Mutating a minibinder against a bacterial PIN domain-containing protein

The target was a bacterial PIN domain-containing protein: MKHSPFTAIYDANVLYPAPLRDFLMNLALTGIYRARWSASIHDEWKRNLLLNRPDLTPEHLDRTSSLMDAAVPDALVTDYDSLVEGLDLPDRDDRHVLAAAIKCNASVIVTFNLKDFSKAVLGAFDIEPLHPDDFIADLWDLDKAAVLEAAQRQRISLKNPPHSVQQYLDRLLQQKLPETVKLLSAFKFLL

The starting design was a 64-residue minibinder: GPPTFAEKRAWFAREFDRLFGNVPPEDDTFEGTQARGKELWQLFKARFGADLSVWLLLYDEFTQ

The two are predicted to dock like this:
Amino acid sequence: MKHSPFTAIYDANVLYPAPLRDFLMNLALTGIYRARWSASIHDEWKRNLLLNRPDLTPEHLDRTSSLMDAAVPDALVTDYDSLVEGLDLPDRDDRHVLAAAIKCNASVIVTFNLKDFSKAVLGAFDIEPLHPDDFIADLWDLDKAAVLEAAQRQRISLKNPPHSVQQYLDRLLQQKLPETVKLLSAFKFLL
Amino acid sequence: GPPTFAEKRAWFAREFDRLFGNVPPEDDTFEGTQARGKELWQLFKARFGADLSVWLLLYDEFTQ
């Protein structure tokens, strides 16, 4: 008998790079966990992209966030603002992520920013901060078929240009996912 | 009726032995392993359908 899937919140910094965002979305669609995010998280990664990519427009990024919300209908966390002022983190601007995680009963915050998410604070809420590479490796231990299917769907979806398996793995390595690439490499013939 | 797990495992064991049991040293490479894995998957898929979870469970058992 299967237990209910666990819940993971995506920090804005794992949604900022398009290749990682797309992989995390394909993973969420496997259904082996519940992916969550918020309007504040969307605003943060979109704002940061607009600062660094003058070729992008708010309209393009809003379409992207709207498609994400449509793909995972229950992902959008609301009503967490009242929790923010009671939280203590090294970067007070990250408190909204923790507040959303508490609100949706997340077990995991997926983030590159492990130094700002104190284990002592998160532990009080039974929440673990995980680097995306470690998160995906944990998913691999849970259901490697789901991870392989997500990777295959992402690679096949790339059309301009199409990616060979090795080009795709190299792209994931550029996203700071070396353990994920190592795991997938043993099964290149499935990608 | 549809094949049982035991029937799938018995078939997999025979094909794994055929493909991996007598690998020449020149083919005992990463690329050779990928080619043999690919063939085993294609044969399994053709016979039993694309049940990747069952195939991976068996592949892990026999490659340990």
């Amino acid at each position: 008998m299967k237990h209910s899937p666990f819940t993971a919140i995506y920090d804005a910094n794992v949604l900022y790079p398009a290749p990682l965002r797309d992989f995390l979305m394909n993973l969420a669609l496997t259904g082996i966990y519940r992916a969550r995010w918020s309007a504040s998280i969307h605003d943060e990664w979109k704002r940061n992209l607009l600062l660094n990519r003058p070729d992008l427009t708010p309209e393009h990024l809003d379409r992207t966030s709207s498609l994400m919300d449509a793909a995972v209908p229950d992902a959008l966390v609301t009503d967490y603002d009242s929790l923010v002022e009671g939280l203590d983190l090294p970067d007070r601007d990250d408190r909204h992520v923790l507040a959303a995680a508490i609100k949706c009963n997340a077990s995991v915050i997926v983030t590159f920013n492990l130094k700002d998410f104190s284990k002592a604070v998160l532990g009080a809420f039974d929440i673990e901060p995980l680097h995306p590479d470690d998160f995906i490796a944990d998913l691999w231990d849970l259901d490697k078929a789901a991870v392989l299917e997500a990777a295959q769907r992402q690679r096949i979806s790339l059309k301009n240009p199409p990616h060979s398996v090795q080009q795709y793995l190299d792209r994931l390595l550029q996203q700071k996912l070396p353990e994920t690439v190592k795991l997938l490499s043993a099964f290149k013939f499935l990608l | 009726g549809p094949p049982t797990f035991a029937e799938k495992r018995a078939w997999f064991a025979r094909e794994f032995d055929r493909l991996f049991g007598n690998v020449p040293p020149e083919d005992d490479t990463f690329e050779g392993t990928q080619a043999r894995g690919k063939e085993l998957w294609q044969l399994f898929k053709a016979r039993f359908g694309a049940d990747l979870s069952v195939w991976l469970l068996l592949y892990d058992e026999f490659t340990q």

All structures and binding changes described here were predicted by computer, and none was measured.

1. The first variant carried p.Trp55Phe in the binder's third helix, where tryptophan had rested against the target's Phe189. It was predicted to bind better than the starting design and became the baseline, the best design so far. Phe55 kept that contact. The binder's Tyr59 now reached Phe189 too and its Leu56 reached target Leu190, although its Gln34 stopped packing on Phe189. The smaller ring may have let neighbouring side chains settle closer.

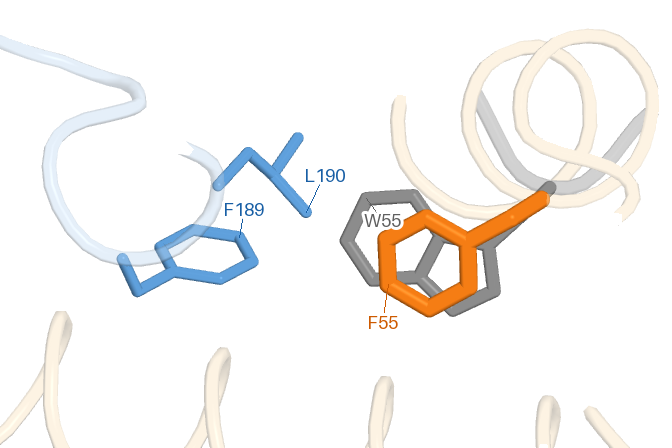
The p.Trp55Phe mutation beside target Phe189 and Leu190, with the old side chain gray, the new one orange and target residues blue. In every panel, a dashed line is a polar contact in that particular model; the description keeps to bonds found in a majority of the models.

2. The mutation p.Leu56Trp enlarged a third-helix residue that lay against target Lys144, Ala145, Leu148, Phe187 and Leu190. The modelled grip loosened greatly. Tryptophan touched the same residues, but the binder's Leu52 shifted from Ala145 toward Leu148, its Phe30 left Lys188, and its Asp60 lost a salt bridge to Lys144. Leucine probably filled this site already, so extra bulk displaced other contacts.

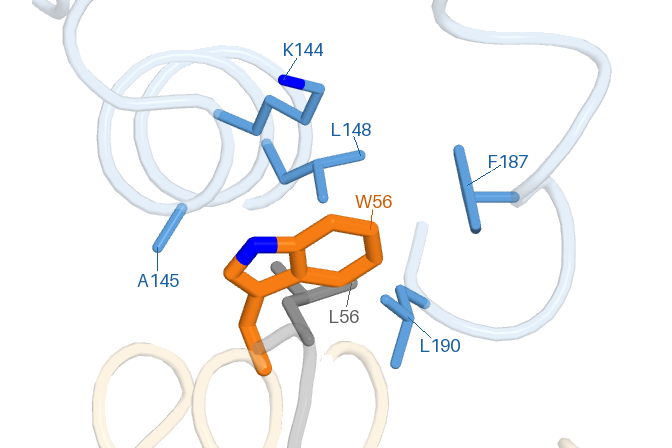
The p.Leu56Trp mutation among target Lys144, Ala145, Leu148, Phe187 and Leu190.

3. In the binder's second helix, p.Gln34Asn shortened a side chain that hydrogen-bonded to the target's backbone at Ala186, Lys188 and Phe189. Binding would probably be severely compromised by this change. Asn34 lay against Lys188 and Phe189 but kept only the hydrogen bond to Phe189. It offered the same amide on a stalk one carbon shorter, which suggested that reach mattered as well as chemistry.

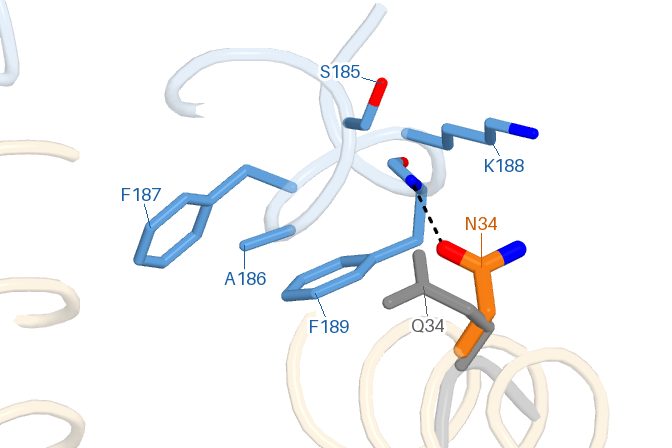
The p.Gln34Asn mutation beside target residues Ser185 to Phe189.

4. The mutation p.Lys38Arg replaced a second-helix lysine that leaned on target Phe189. It was predicted to preserve affinity, and the baseline kept lysine. Arginine leaned on the same ring, while binder Leu56 lost touch with target Leu190 at little apparent cost. Both side chains are long and positively charged, and either could plausibly lie along an aromatic surface.

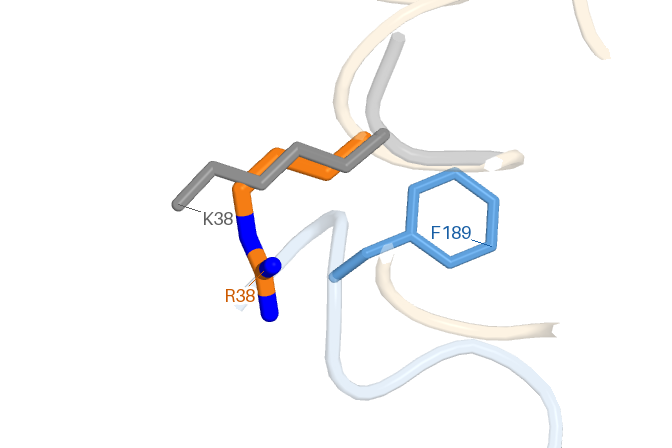
The p.Lys38Arg mutation beside target Phe189.

5. This variant combined p.Gln34Tyr and p.Gly37Ile in the second helix. Gln34 had supplied hydrogen bonds to the target's backbone, and Gly37 had only grazed target Phe189. The pair was predicted to bind far worse. The binder could not be placed reliably, so no new contacts could be read. Losing the amide or crowding the space left by glycine might each have been responsible.

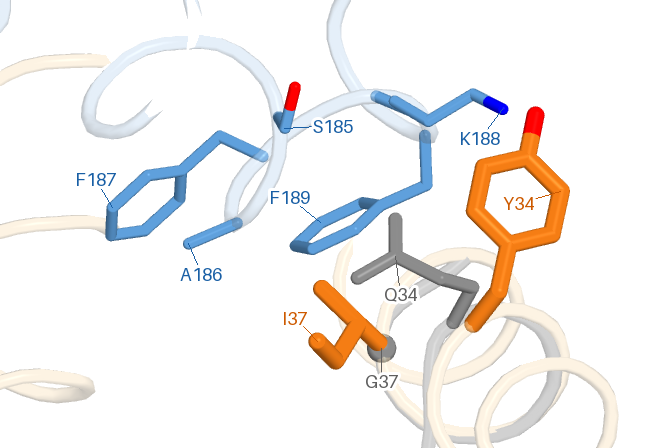
The p.Gln34Tyr and p.Gly37Ile variant laid onto the baseline's pose, beside target residues Ser185 to Phe189.

6. With p.Phe55Ala, the binder ring that sat against target Phe189 was cut back to a methyl group. The predicted grip loosened sharply, and the binder's position on the target became uncertain. Alanine probably left a hollow where a ring was needed. The advantage of phenylalanine over tryptophan therefore did not mean that smaller was always better.

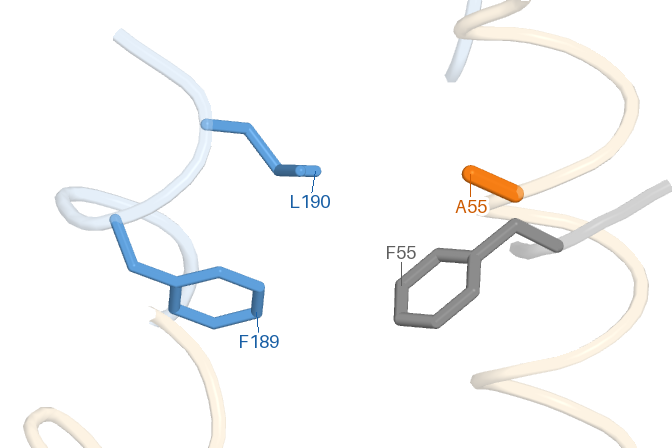
The p.Phe55Ala mutation near target Phe189 and Leu190.

7. The mutation p.Phe30Asp put an acid in place of a second-helix ring that had rested on target Lys188. Binding would probably be improved, and this variant, which retained Phe55, became the baseline. Asp30 formed a salt bridge with Lys188. The binder's Gln34 also packed on that lysine and added a hydrogen bond to the backbone of target Ser185, while its Leu56 left Leu190. Pairing with the lysine's charge apparently served better than covering it with a ring.

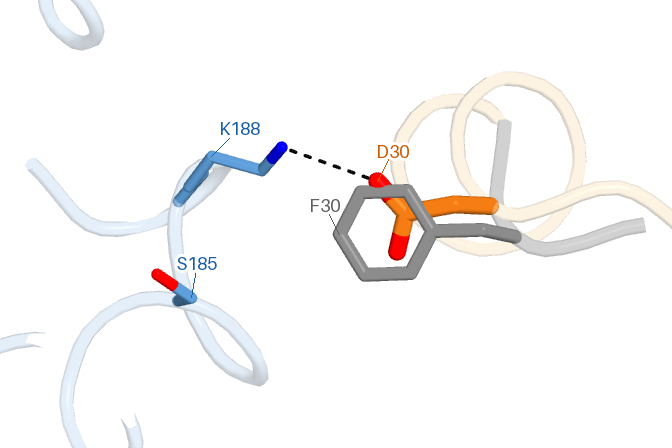
The p.Phe30Asp mutation near target Ser185 and Lys188.

8. The next variant joined p.Lys38Gln with p.Tyr59Met, in the third helix. Lys38 had touched target Phe189, and Tyr59 had touched both Phe187 and Phe189. Together the mutations were predicted to reduce affinity greatly. Gln38 still met Phe189, but Met59 found no lasting contact. A flexible chain may have been a poor substitute for a flat ring here, although the loss of charge at position 38 could also have contributed.

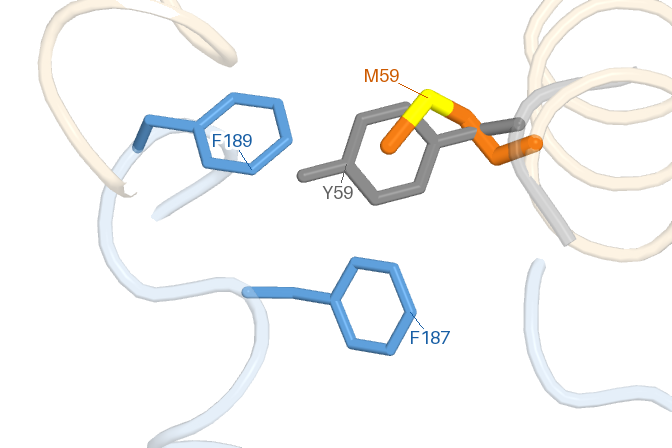
The p.Tyr59Met mutation near target Phe187 and Phe189.

9. Near the end of the third helix, p.Thr63Ser trimmed a residue with no persistent target contact. The variant was predicted to bind about as well, and the baseline stayed unchanged. Serine also stood clear of the target, and the only new contact was binder Gln34 packing on target Phe189. A methyl group away from the interface presumably mattered little.

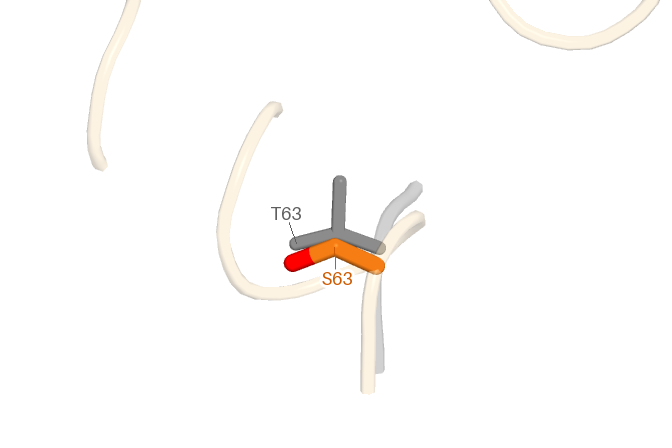
The p.Thr63Ser mutation, with no target residue close enough to be drawn.

10. The mutations p.Gln34Asp and p.Asp60Tyr altered two polar contacts: the hydrogen bonds from Gln34 to the target's backbone and the salt bridge from Asp60 to target Lys144. The computed grip loosened drastically. Asp34 only brushed Lys188 and Phe189, and Tyr60 made no stable contact. The binder's Asp30 also lost its bridge to Lys188, and its Lys38 left Phe189. A charged aspartate cannot donate hydrogen bonds, and tyrosine cannot form a salt bridge, so either could have done harm.

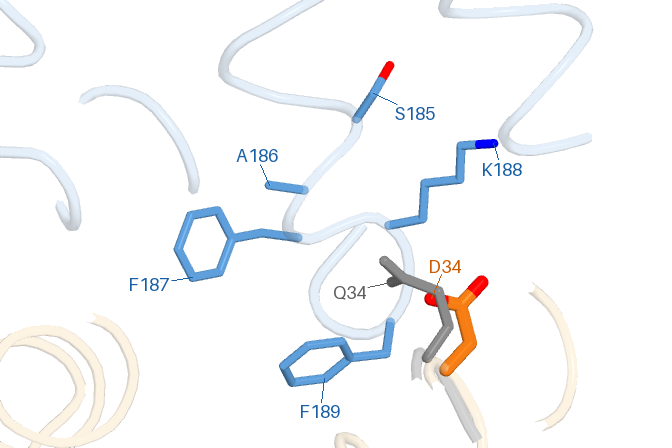
The p.Gln34Asp mutation beside target residues Ser185 to Phe189.

11. This variant paired p.Asp30Glu with p.Gln34His. Asp30 had bridged to target Lys188, while Gln34 had packed on that lysine and bonded to the backbone around it. Binding would probably be badly compromised. Glu30 kept the negative charge but made no dependable contact, and His34 merely rested on target Ala186. Glutamate was not tried alone, so its lost bridge might have reflected either its extra length or a disturbance from histidine.

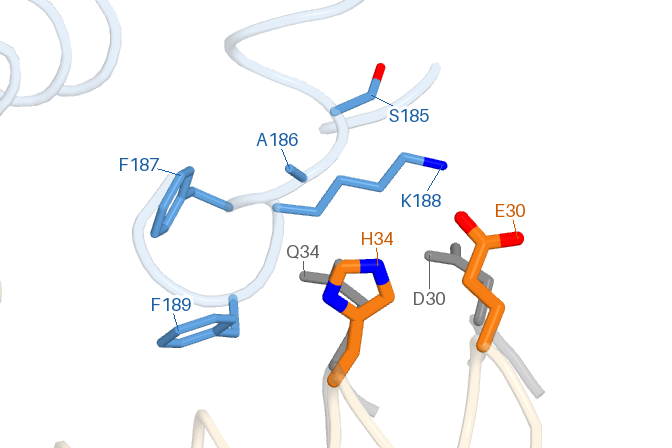
The p.Gln34His and p.Asp30Glu mutations beside target residues Ser185 to Phe189.

12. In the third helix, p.Leu52Glu came with p.Ser53Ala. Leu52 had nestled against target Ala145, Glu149 and Leu190, whereas Ser53 had hardly reached Ala145. The pair was predicted to reduce affinity markedly. Glu52 retained only a glancing contact with Leu190, Ala53 remained marginal, and binder Asp60 gained packing on target Lys144. An acid on a largely nonpolar patch, close to the like-charged Glu149, seemed the likelier cause, though it was not isolated.

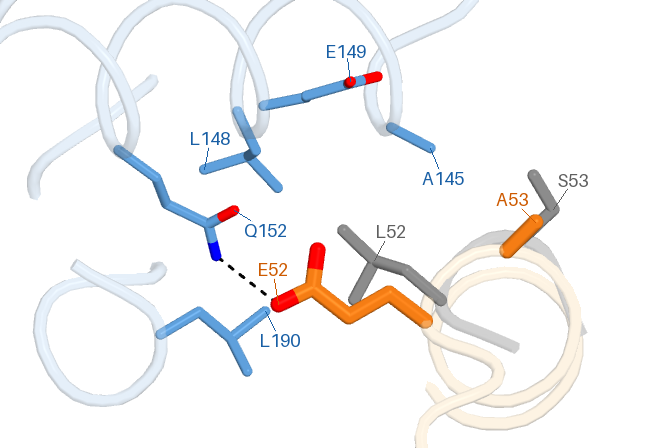
The p.Leu52Glu and p.Ser53Ala mutations near target Ala145, Leu148, Glu149, Gln152 and Leu190.

13. The mutations p.Thr33Arg and p.Val54Leu, in the second and third helices respectively, replaced residues that had no regular contact with the target. The variant was predicted to bind better and became the baseline, retaining Asp30 and Phe55. Neither new side chain engaged the target, so the contacts did not explain the gain. Arginine and leucine generally suit helices better than the beta-branched threonine and valine, and either might have steadied the binder's fold.

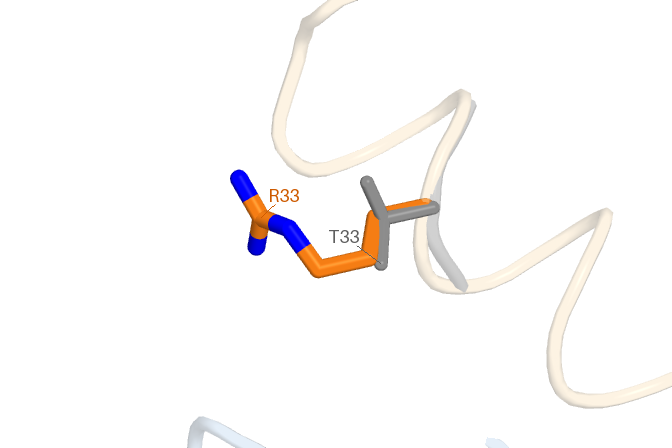
The p.Thr33Arg mutation, with no target residue close enough to be drawn.

14. The mutation p.Tyr59Glu exchanged the binder ring lying against target Phe187 and Phe189 for an acid. The modelled grip loosened, though less severely than in the earlier setbacks. Glu59 still touched Phe187 but no longer reached Phe189. As with methionine, a chain without a ring seemed unable to span the two phenylalanines, and a charge probably suited their nonpolar surfaces poorly.

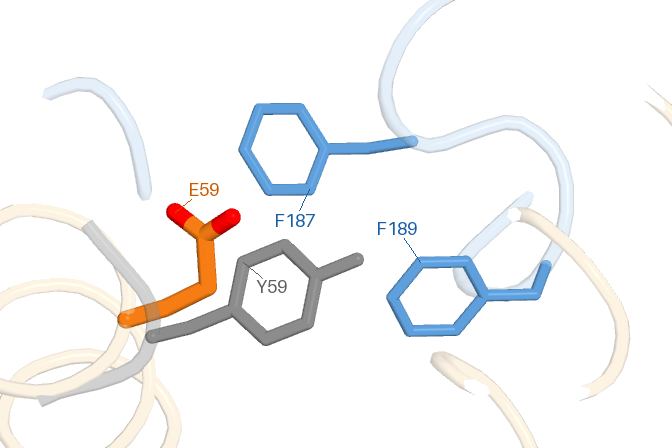
The p.Tyr59Glu mutation beside target Phe187 and Phe189.

15. With p.Gln34Trp, a large ring system replaced the binder amide that bonded to the target's backbone at Ser185, Ala186, Lys188 and Phe189. Binding would probably be heavily compromised. Trp34 lay against target Val165, Lys188 and Phe189 but made none of those hydrogen bonds. The binder's Asp30 lost its bridge to Lys188, and its Lys38 lost Phe189. The added nonpolar contact apparently could not repay the disruption.

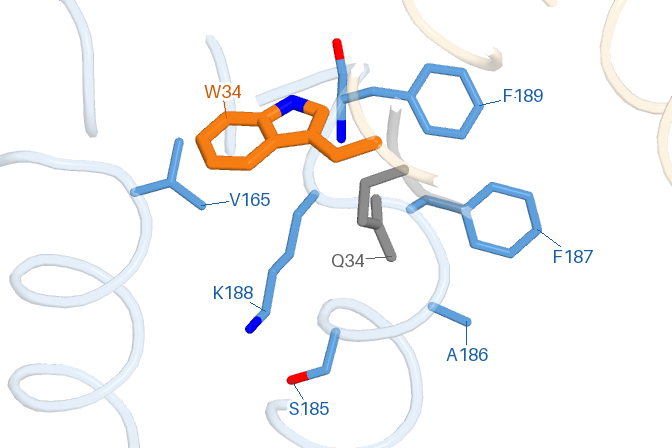
The p.Gln34Trp mutation near target Val165 and residues Ser185 to Phe189.

16. The mutation p.Phe55Tyr added a hydroxyl to the binder ring that met target Phe189. It was predicted to reduce affinity greatly. Tyr55 still met Phe189, but binder Trp41, which also touched that residue in the baseline, no longer did. The hydroxyl may have been buried without a partner or nudged Trp41 aside, although this small change in contacts hardly accounted for so large a loss.

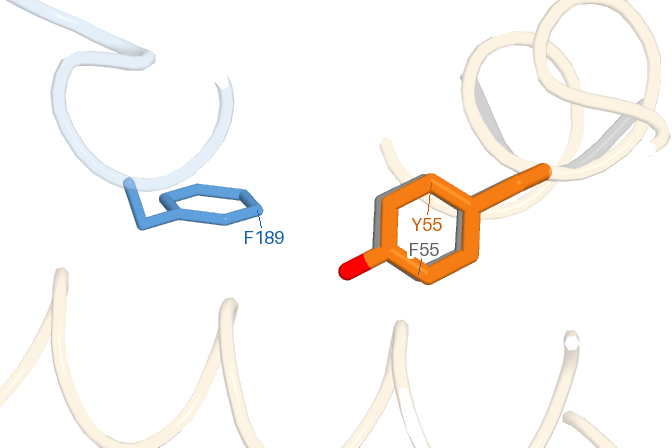
The p.Phe55Tyr mutation beside target Phe189.

The best design overall was variant 13, which carried p.Phe30Asp, p.Thr33Arg, p.Val54Leu and p.Trp55Phe. It was predicted to bind far better than the starting design, with a confidently modelled interface.

Its sequence was: GPPTFAEKRAWFAREFDRLFGNVPPEDDTDEGRQARGKELWQLFKARFGADLSLFLLLYDEFTQ

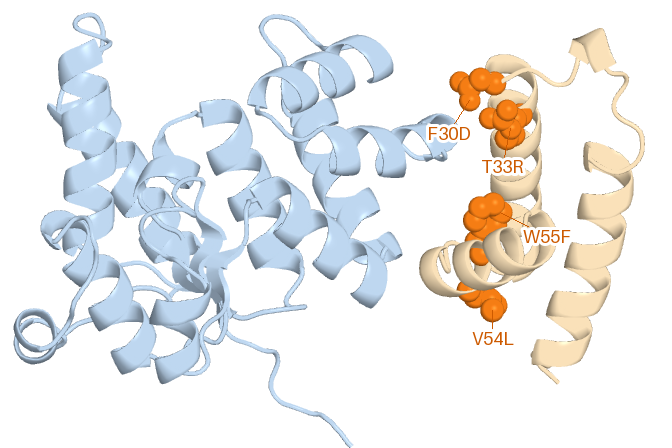
The whole final complex, with the target pale blue, the binder pale orange and side chains that differ from the start as orange spheres.

Overall, the predictions favored a binder that surrounded the target's Phe189 and covered the nearby nonpolar surface with closely fitted side chains. Binder position 55 preferred phenylalanine to tryptophan and tolerated neither alanine nor tyrosine. Tyr59 spanned target Phe187 and Phe189, Trp41 met Phe189 and Leu190, and either lysine or arginine served at position 38. Leucines at binder positions 52 and 56 covered the helical patch around target Ala145.

The predictions also favored precisely placed polar groups. Binder Gln34 reached the target's backbone between Ser185 and Phe189, and every variant that replaced it fared far worse, including those with asparagine or tryptophan alone. Binder Asp30 and Asp60 paired with target Lys188 and Lys144, respectively. Away from the interface, Arg33 and Leu54 were favored as a pair. The changes to avoid were replacing Gln34, enlarging Leu56 to tryptophan, removing or hydroxylating the ring of Phe55, and placing an acid at position 59 or, less certainly, at position 52.